# Mutating an antibody against a MoaD/ThiS family protein

The target is a MoaD/ThiS family protein from a Bacillota bacterium: MARIVLHLTLRKHAEEKEIELSLQEPMPLLGFLASRQIPADQVGLVVRNGRWEDKNTCLIHNDDRIELFPFLQGG

The starting design is an antibody Fv: VH: EVQLQQSGAELVRPGALVKLSCKASGFTFIYPGIHWVKQRPEQGLEWIGWIMVQIGFSIYDPRFRGKASITADTSSNTAYLQLSSLTSEDAAVYYCATLVGLKPMSLYYWGQGTTLTVSA VL: DIQMTQSPSSLFASLGGKVTITCKASQDISNNLAWFQHKPGKGPRLLIHYASTLQPGIPSRFSGSGSGRDYSFSISNLEPEDIATYYCLQDVRQPTFGGGTKLEIK

In silico complex, binder last:
């Protein structure tokens, strides 16, 4: 199962600390965010399996661990 | 204004361990995390890793796994870079930095650098 | 991940002249590119972010341009204080730096 972790202020968008997904094929991160009504413009940093990923091109695979962080120090 | 104050120069022996510090100030509450960067003469800048100080979450470039350990003390807003099993290849200037370039903002602040010398 | 190829590795130029440095990314970085000036004994100094936006307090003789994978940085009316090494950085994902350009002035 894929595991999506929301950090800091992003935690307001889910009750659980970690969201679990069973995926039969890769899912775009932006599609996941839309499905959970998480505003994509509040997500600043994406870490997939210990690596920074581009929010706009990231695909979630089954068994992935995705860490999401908000924008920090807004301008 | 954001400021990153690094610990002083270090002279260490091969095989030893060293812990460098980077204190961040001037943030209102949430900050972009602290990056560590290695600079050797003629080698340019190499990204080591990053830590979100508030929660102690860190990531590393694979080339530095097993060499570098990045930790933080939330109460003092300080990040640490620990380097183990030192060799002459670890002799460098180490910078801490904020390197958030995501829209709508870019926060690029660098510490003054810490020189690490490794001598026999 | 994303490789940054910076050219040239070194430059010689005359006072008052102009130099141009390029960075090519291995994939589209959508203008998520910054230019830094680095002098010995000091931390790097941000000059330009988001490919072309000049940092407040940086002289207008510094400029940046480009899009996609191809980016350029220029210094006009070169001054002695511009002797430094210059780096590009992408941060669309895990940060990577260009190899640097050492600028010397005769």

H: and L: mark heavy- and light-chain residues, numbered sequentially along each chain; target residues have no prefix. All structures and binding outcomes here are computed, not measured.

The antibody surrounds W52 with H:H35, H:W50, H:I59 and CDR-L3. Its CDR-H2 loop covers a hydrophobic patch of L8, L45, V47 and F69, while CDR-H3 reaches F71 and L72. L:D1 forms a salt bridge with R51.

## 1. What does H:F27L/H:Y31T do?

Prediction: Binding stays about the same, and the starting design stands. Position H:27 has no stable target contact with either side chain, and threonine at H:31 only grazes L72, as tyrosine does.

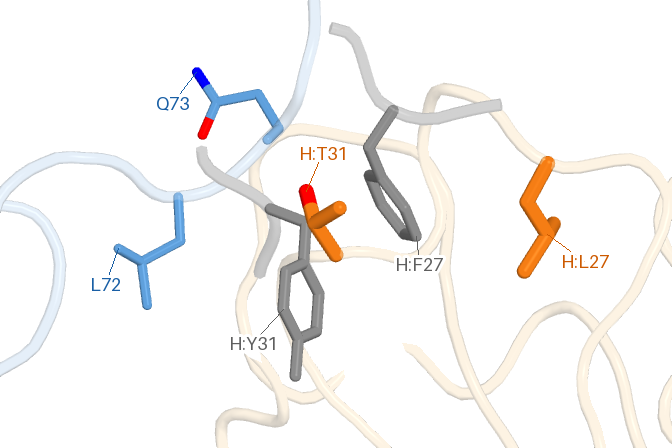
H:F27L/H:Y31T with L72 and Q73, showing old side chains in gray, new ones in orange and target residues in blue. Dashes in these pictures mark polar contacts in a single prediction; only those that persist from model to model count as bonds in the text.

## 2. How does H:F27L/H:M52K fare?

Prediction: This mutant is expected to bind worse. H:M52 normally rests against L8 and F69, a greasy setting that probably suits charged lysine poorly, though the mutant cannot be reliably placed.

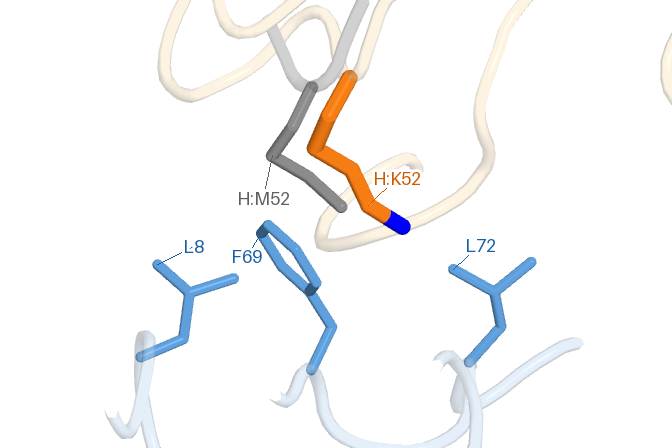
H:M52K with L8, F69 and L72.

## 3. What about H:L102E/L:V92W?

Prediction: Little changes, so neither is kept. Glutamate replaces a leucine touching G44 and F71, and bulky tryptophan replaces a valine beside D54. The modelled arrangement is too uncertain to explain this tolerance.

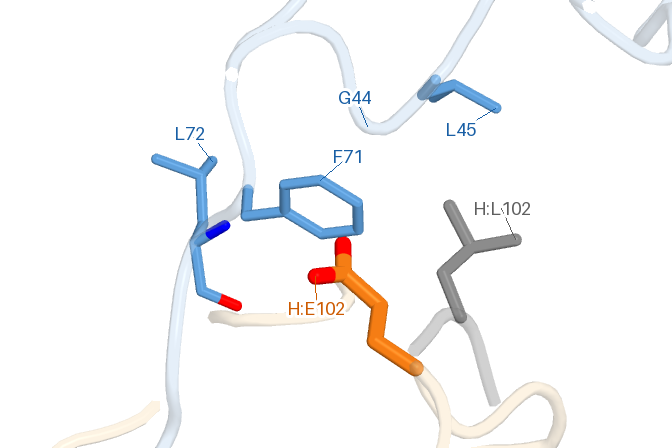
H:L102E with G44, L45, F71 and L72.

## 4. What follows from H:F27L/H:I59T/L:P95L?

Prediction: The trio is expected to hurt. H:I59 and L:P95 both lie against W52 beforehand. A more polar threonine and the loss of proline's rigid ring may loosen that enclosure, but the new contacts are unresolved.

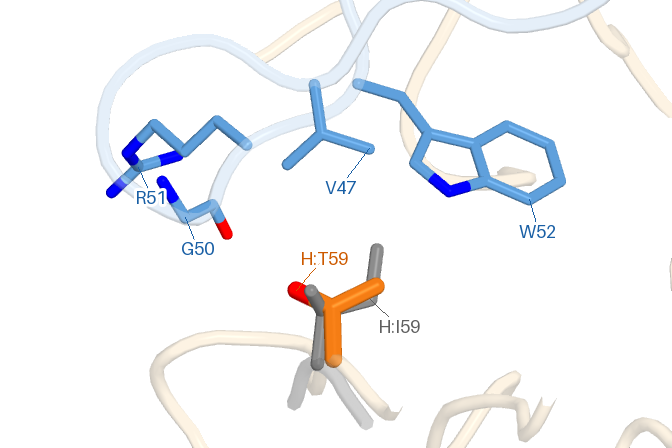
H:I59T overlaid on the earlier pose, with V47, G50 and W52.

## 5. Does H:M52I/L:P95G change anything?

Prediction: It binds worse in the model, with no dependable structure. Branched isoleucine may fit L8 and F69 less easily than flexible methionine, and glycine removes the ring that meets W52. Either could be responsible.

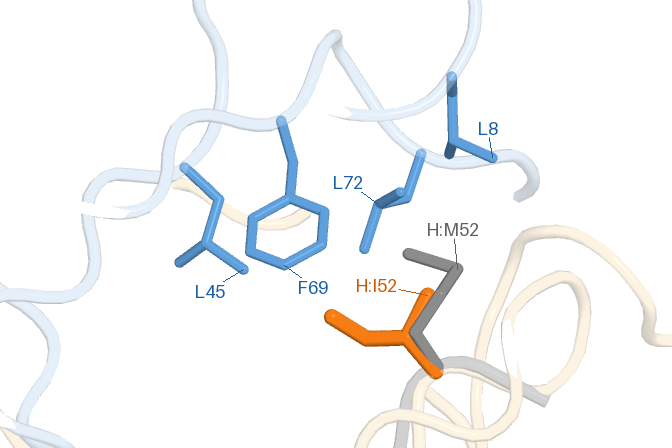
H:M52I with L8, L45, F69 and L72.

## 6. What is the effect of H:V53I/H:Q54E?

Prediction: Binding is comparable, so the starting design stays. H:V53 makes no lasting contact and H:Q54 only brushes L8. That may leave room for extra bulk and charge, although the mutant's placement is uncertain.

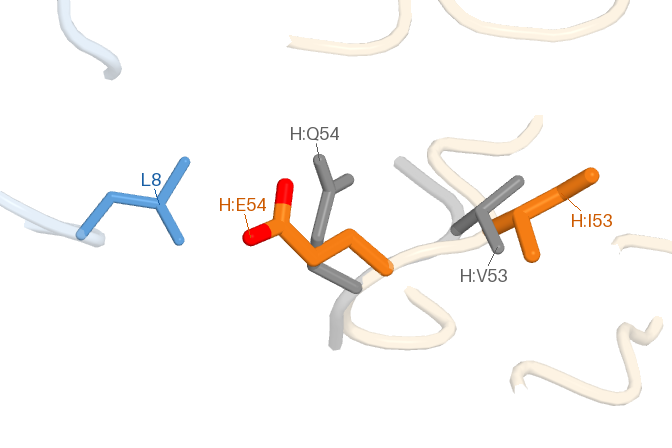
H:V53I/H:Q54E with L8.

## 7. How does H:L99D/L:R93K compare?

Prediction: It is predicted to bind better and becomes the best design so far. Lysine at L:93 keeps arginine's contact with W52 and adds E53, a plausible partner for a positive side chain. H:99 has no steady contact before or after.

The antibody also shifts: H:Y31 meets L72, H:P62 meets R51 and H:I59 trades G50 for V47, while H:I55 leaves H7 and H:L102 eases off F71. Neither mutation can be credited alone.

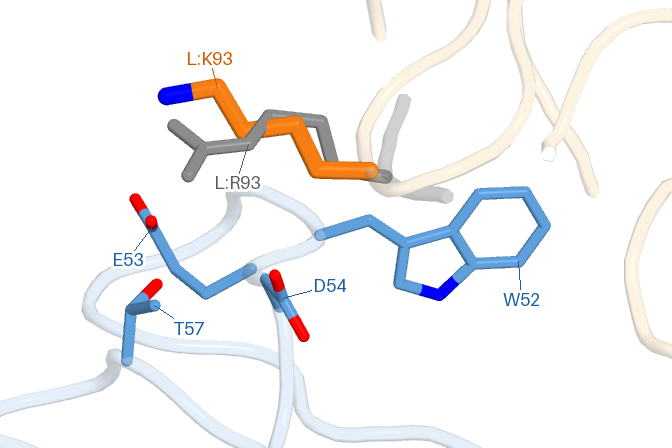
L:R93K with W52, E53 and D54.

## 8. What happens with H:W50R/H:F57Y?

Prediction: The pair is expected to hurt badly. H:W50 covers L45 and W52, and H:F57 covers V47, E67 and F69. No reliable structure emerges, but burying a charge and a hydroxyl on this mostly nonpolar surface is probably costly.

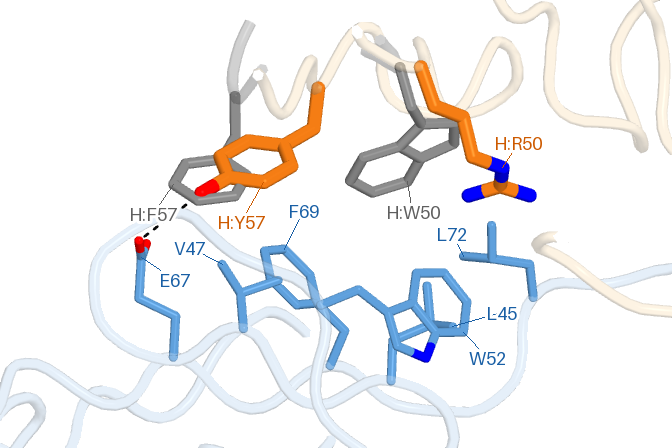
H:W50R/H:F57Y with L45, V47, W52, E67 and F69.

## 9. Where does H:Y31S/H:L102G land?

Prediction: It is roughly level with the best design so far and is set aside. Serine exchanges tyrosine's packing against L8 and L72 for a backbone hydrogen bond to Q73, while H:M105 gains L45. These changes may cancel, and H:L102 now has little contact to lose.

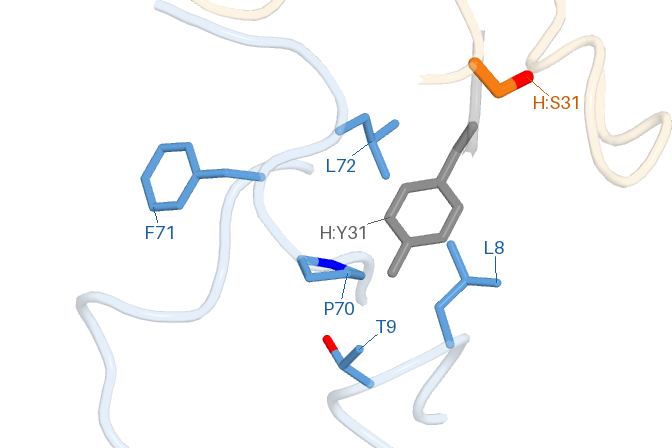
H:Y31S with L8, P70, F71 and L72.

## 10. What does H:F29N/L:D91T do?

Prediction: The pair is expected to help, and both mutations carry forward. Asparagine settles against polar Q73, which phenylalanine only skims. Threonine removes a negative charge and lightly touches W52. Elsewhere, H:W50 regains F69 and H:I55 regains H7, so some benefit may be indirect.

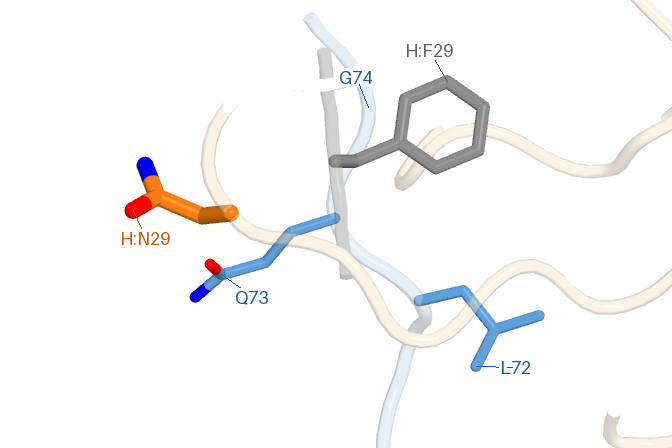
H:F29N with L72, Q73 and G74.

## 11. How about H:D99A/H:P104Q?

Prediction: This mutant is predicted to bind worse. Alanine, like aspartate, hardly reaches the target, while glutamine gains contact with L72, as does H:W50. However, H:W47 loses W52 and L:Q94 loses its hydrogen bond to R51, which may outweigh those gains.

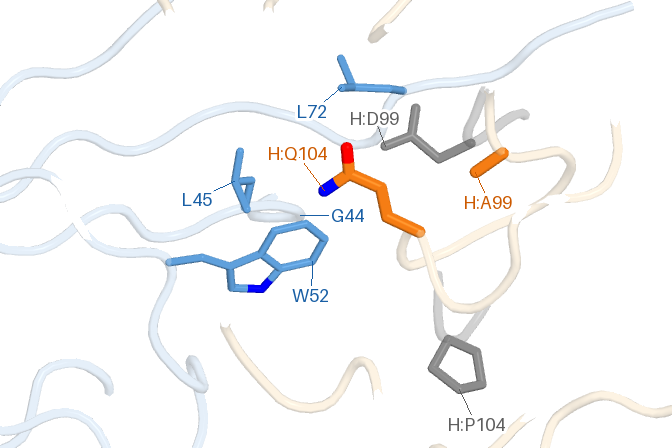
H:D99A/H:P104Q with W52 and L72, the old binder overlaid on the new pose.

## 12. What comes of H:G26A/L:K93W/L:Q94M?

Prediction: Binding is expected to be far worse. Beforehand, L:K93 lies along W52, E53 and D54, L:Q94 hydrogen-bonds to R51, and H:G26 merely grazes G75. Two hydrophobic replacements probably suit that charged loop poorly, though their positions are uncertain.

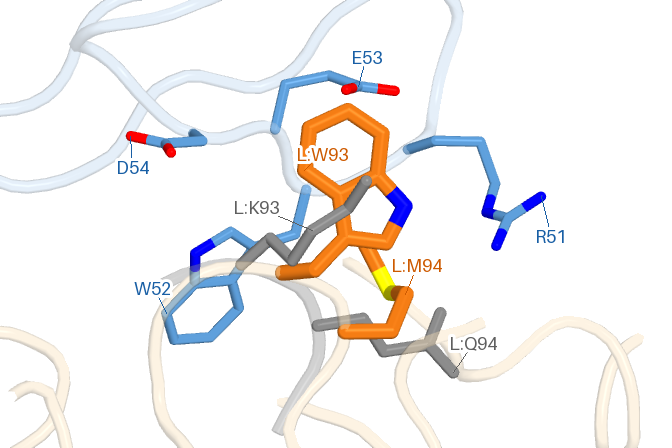
L:K93W/L:Q94M overlaid on the earlier pose, with R51, W52, E53 and D54.

## 13. How does H:I55F/L:T91R/L:K93V fare?

Prediction: It binds much worse in the model, without a trustworthy pose. Phenylalanine may crowd H7 and F69, arginine may crowd W52, and valine lacks lysine's reach and charge beside E53 and D54. Their effects cannot be separated.

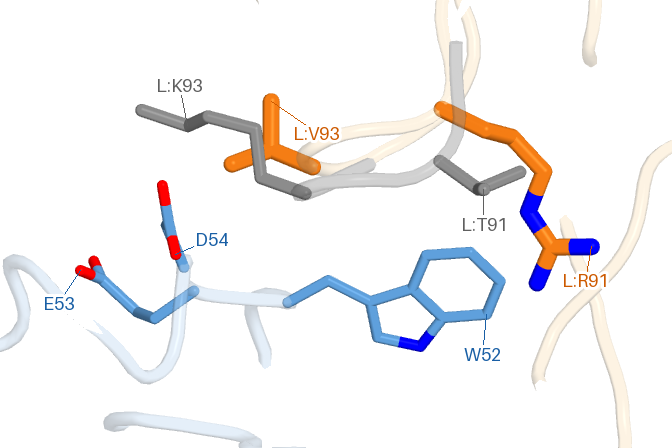
L:T91R/L:K93V with W52, E53 and D54.

## 14. Does H:I55V/H:G101T make a difference?

Prediction: It is expected to hurt. The shorter valine touches L8 instead of H7 and F69. Threonine loses the backbone-to-backbone hydrogen bond between H:G101 and L72, perhaps because that bond needs glycine's flexibility. The L:Q94 bond to R51 also disappears.

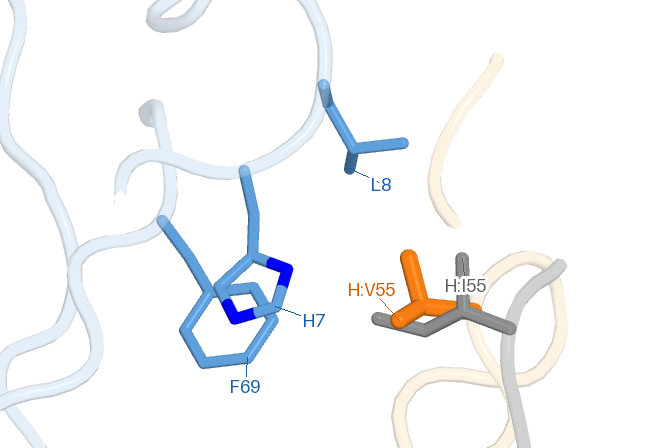
H:I55V with H7, L8 and F69.

## 15. What about H:F57I/L:K93W/L:P95Y?

Prediction: The mutant is predicted to bind far worse. It removes the ring over V47, E67 and F69 and puts large aromatics at two positions bordering W52. Crowding and the lost positive charge are plausible causes, with no firm structure to confirm them.

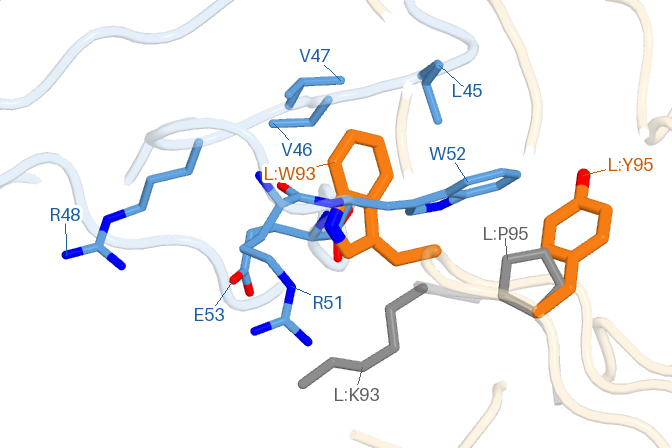
L:K93W/L:P95Y overlaid on the earlier pose, with V47, R51, W52 and E53.

## 16. What is the effect of H:P32A/L:K93Y?

Prediction: These mutations are expected to hurt greatly. Tyrosine keeps D54 but loses W52 and E53, and alanine gives up proline's faint touch on L72. Several heavy-chain contacts rearrange, with H:W50 exchanging F69 for W52. Losing the lysine again looks costly, though the proline may also shape CDR-H1.

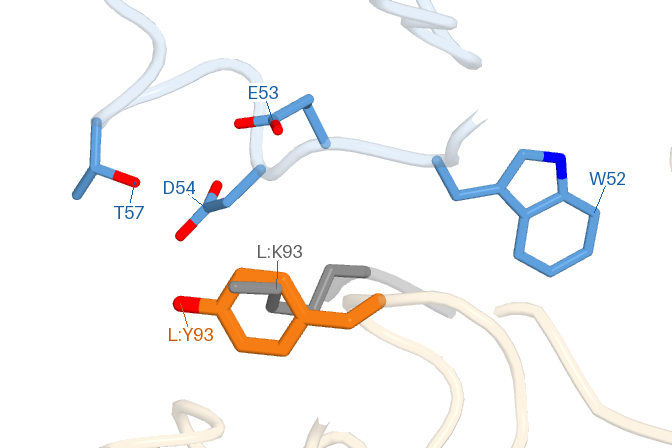
L:K93Y with W52, E53 and D54.

## 17. How does H:I55L/H:I59L/H:P104S compare?

Prediction: It is predicted to bind better, replacing mutant 10 as the best design so far. H:L55 keeps H7 and trades F69 for L8, while H:L59 keeps V47 and trades W52 for G50. Both stay hydrophobic but branch differently.

Serine only brushes F71, yet nearby H:V100 gains L72 and Q73 as H:K103 leaves F71, and H:I30 also gains Q73. Removing proline may let CDR-H3 resettle, although no mutation is tested alone.

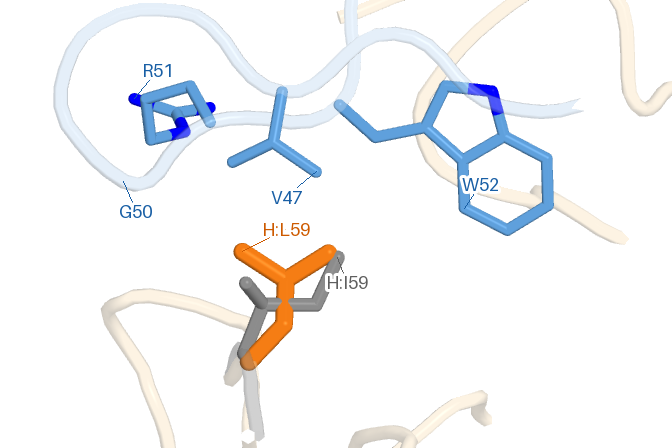
H:I59L with V47, G50, R51 and W52.

## 18. What happens with H:I30T/H:F57I?

Prediction: Binding is essentially unchanged, so neither is adopted. H:I30 rests against Q73 and G74, whereas threonine scarcely reaches Q73. Isoleucine at H:57 keeps F69 but loses V47 and E67. The contacts do not explain why these losses cost so little.

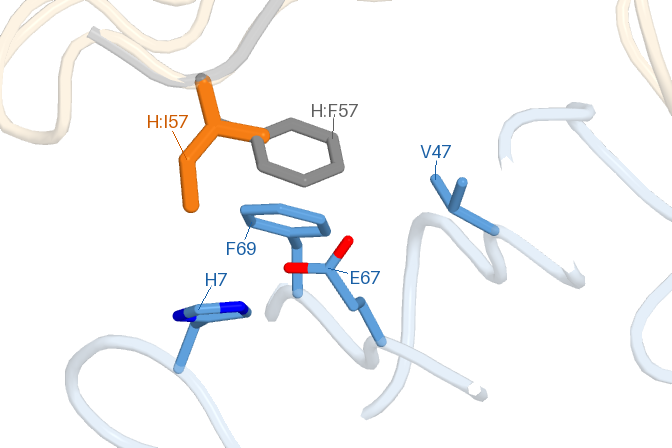
H:F57I with V47, E67 and F69.

## What does this target want from a binder?

The best design overall is mutant 17: VH: EVQLQQSGAELVRPGALVKLSCKASGFTNIYPGIHWVKQRPEQGLEWIGWIMVQLGFSLYDPRFRGKASITADTSSNTAYLQLSSLTSEDAAVYYCATDVGLKSMSLYYWGQGTTLTVSA VL: DIQMTQSPSSLFASLGGKVTITCKASQDISNNLAWFQHKPGKGPRLLIHYASTLQPGIPSRFSGSGSGRDYSFSISNLEPEDIATYYCLQTVKQPTFGGGTKLEIK

It carries H:F29N/H:I55L/H:I59L/H:L99D/H:P104S and L:D91T/L:R93K. It is predicted to bind far better than the start, with moderate confidence in the modelled interface.

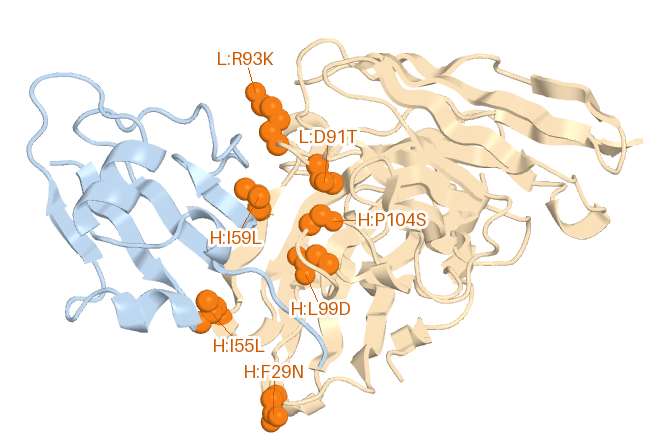
The final complex, with the target pale blue, the binder pale orange and mutated side chains as orange spheres.

The predictions favor hydrophobic cover over L8, L45, V47 and F69: tryptophan at H:50, methionine at H:52, leucines at H:55 and H:59, and phenylalanine or isoleucine at H:57. Along the target's tail, they favor H:V100 against L72, Q73 and G74, with glycine at H:101 bonding to the backbone.

W52 is enclosed by H:H35, H:W47, H:M105, L:T91, L:K93 and L:P95. Lysine appears to suit L:93 because it offers a long nonpolar stem for W52 and a positive tip for the acidic residues beside it.

The models argue against positive charges at H:50 or H:52 and against replacing L:K93 or L:P95. Every mutant making one of those changes is predicted to bind worse, though each carries other mutations too.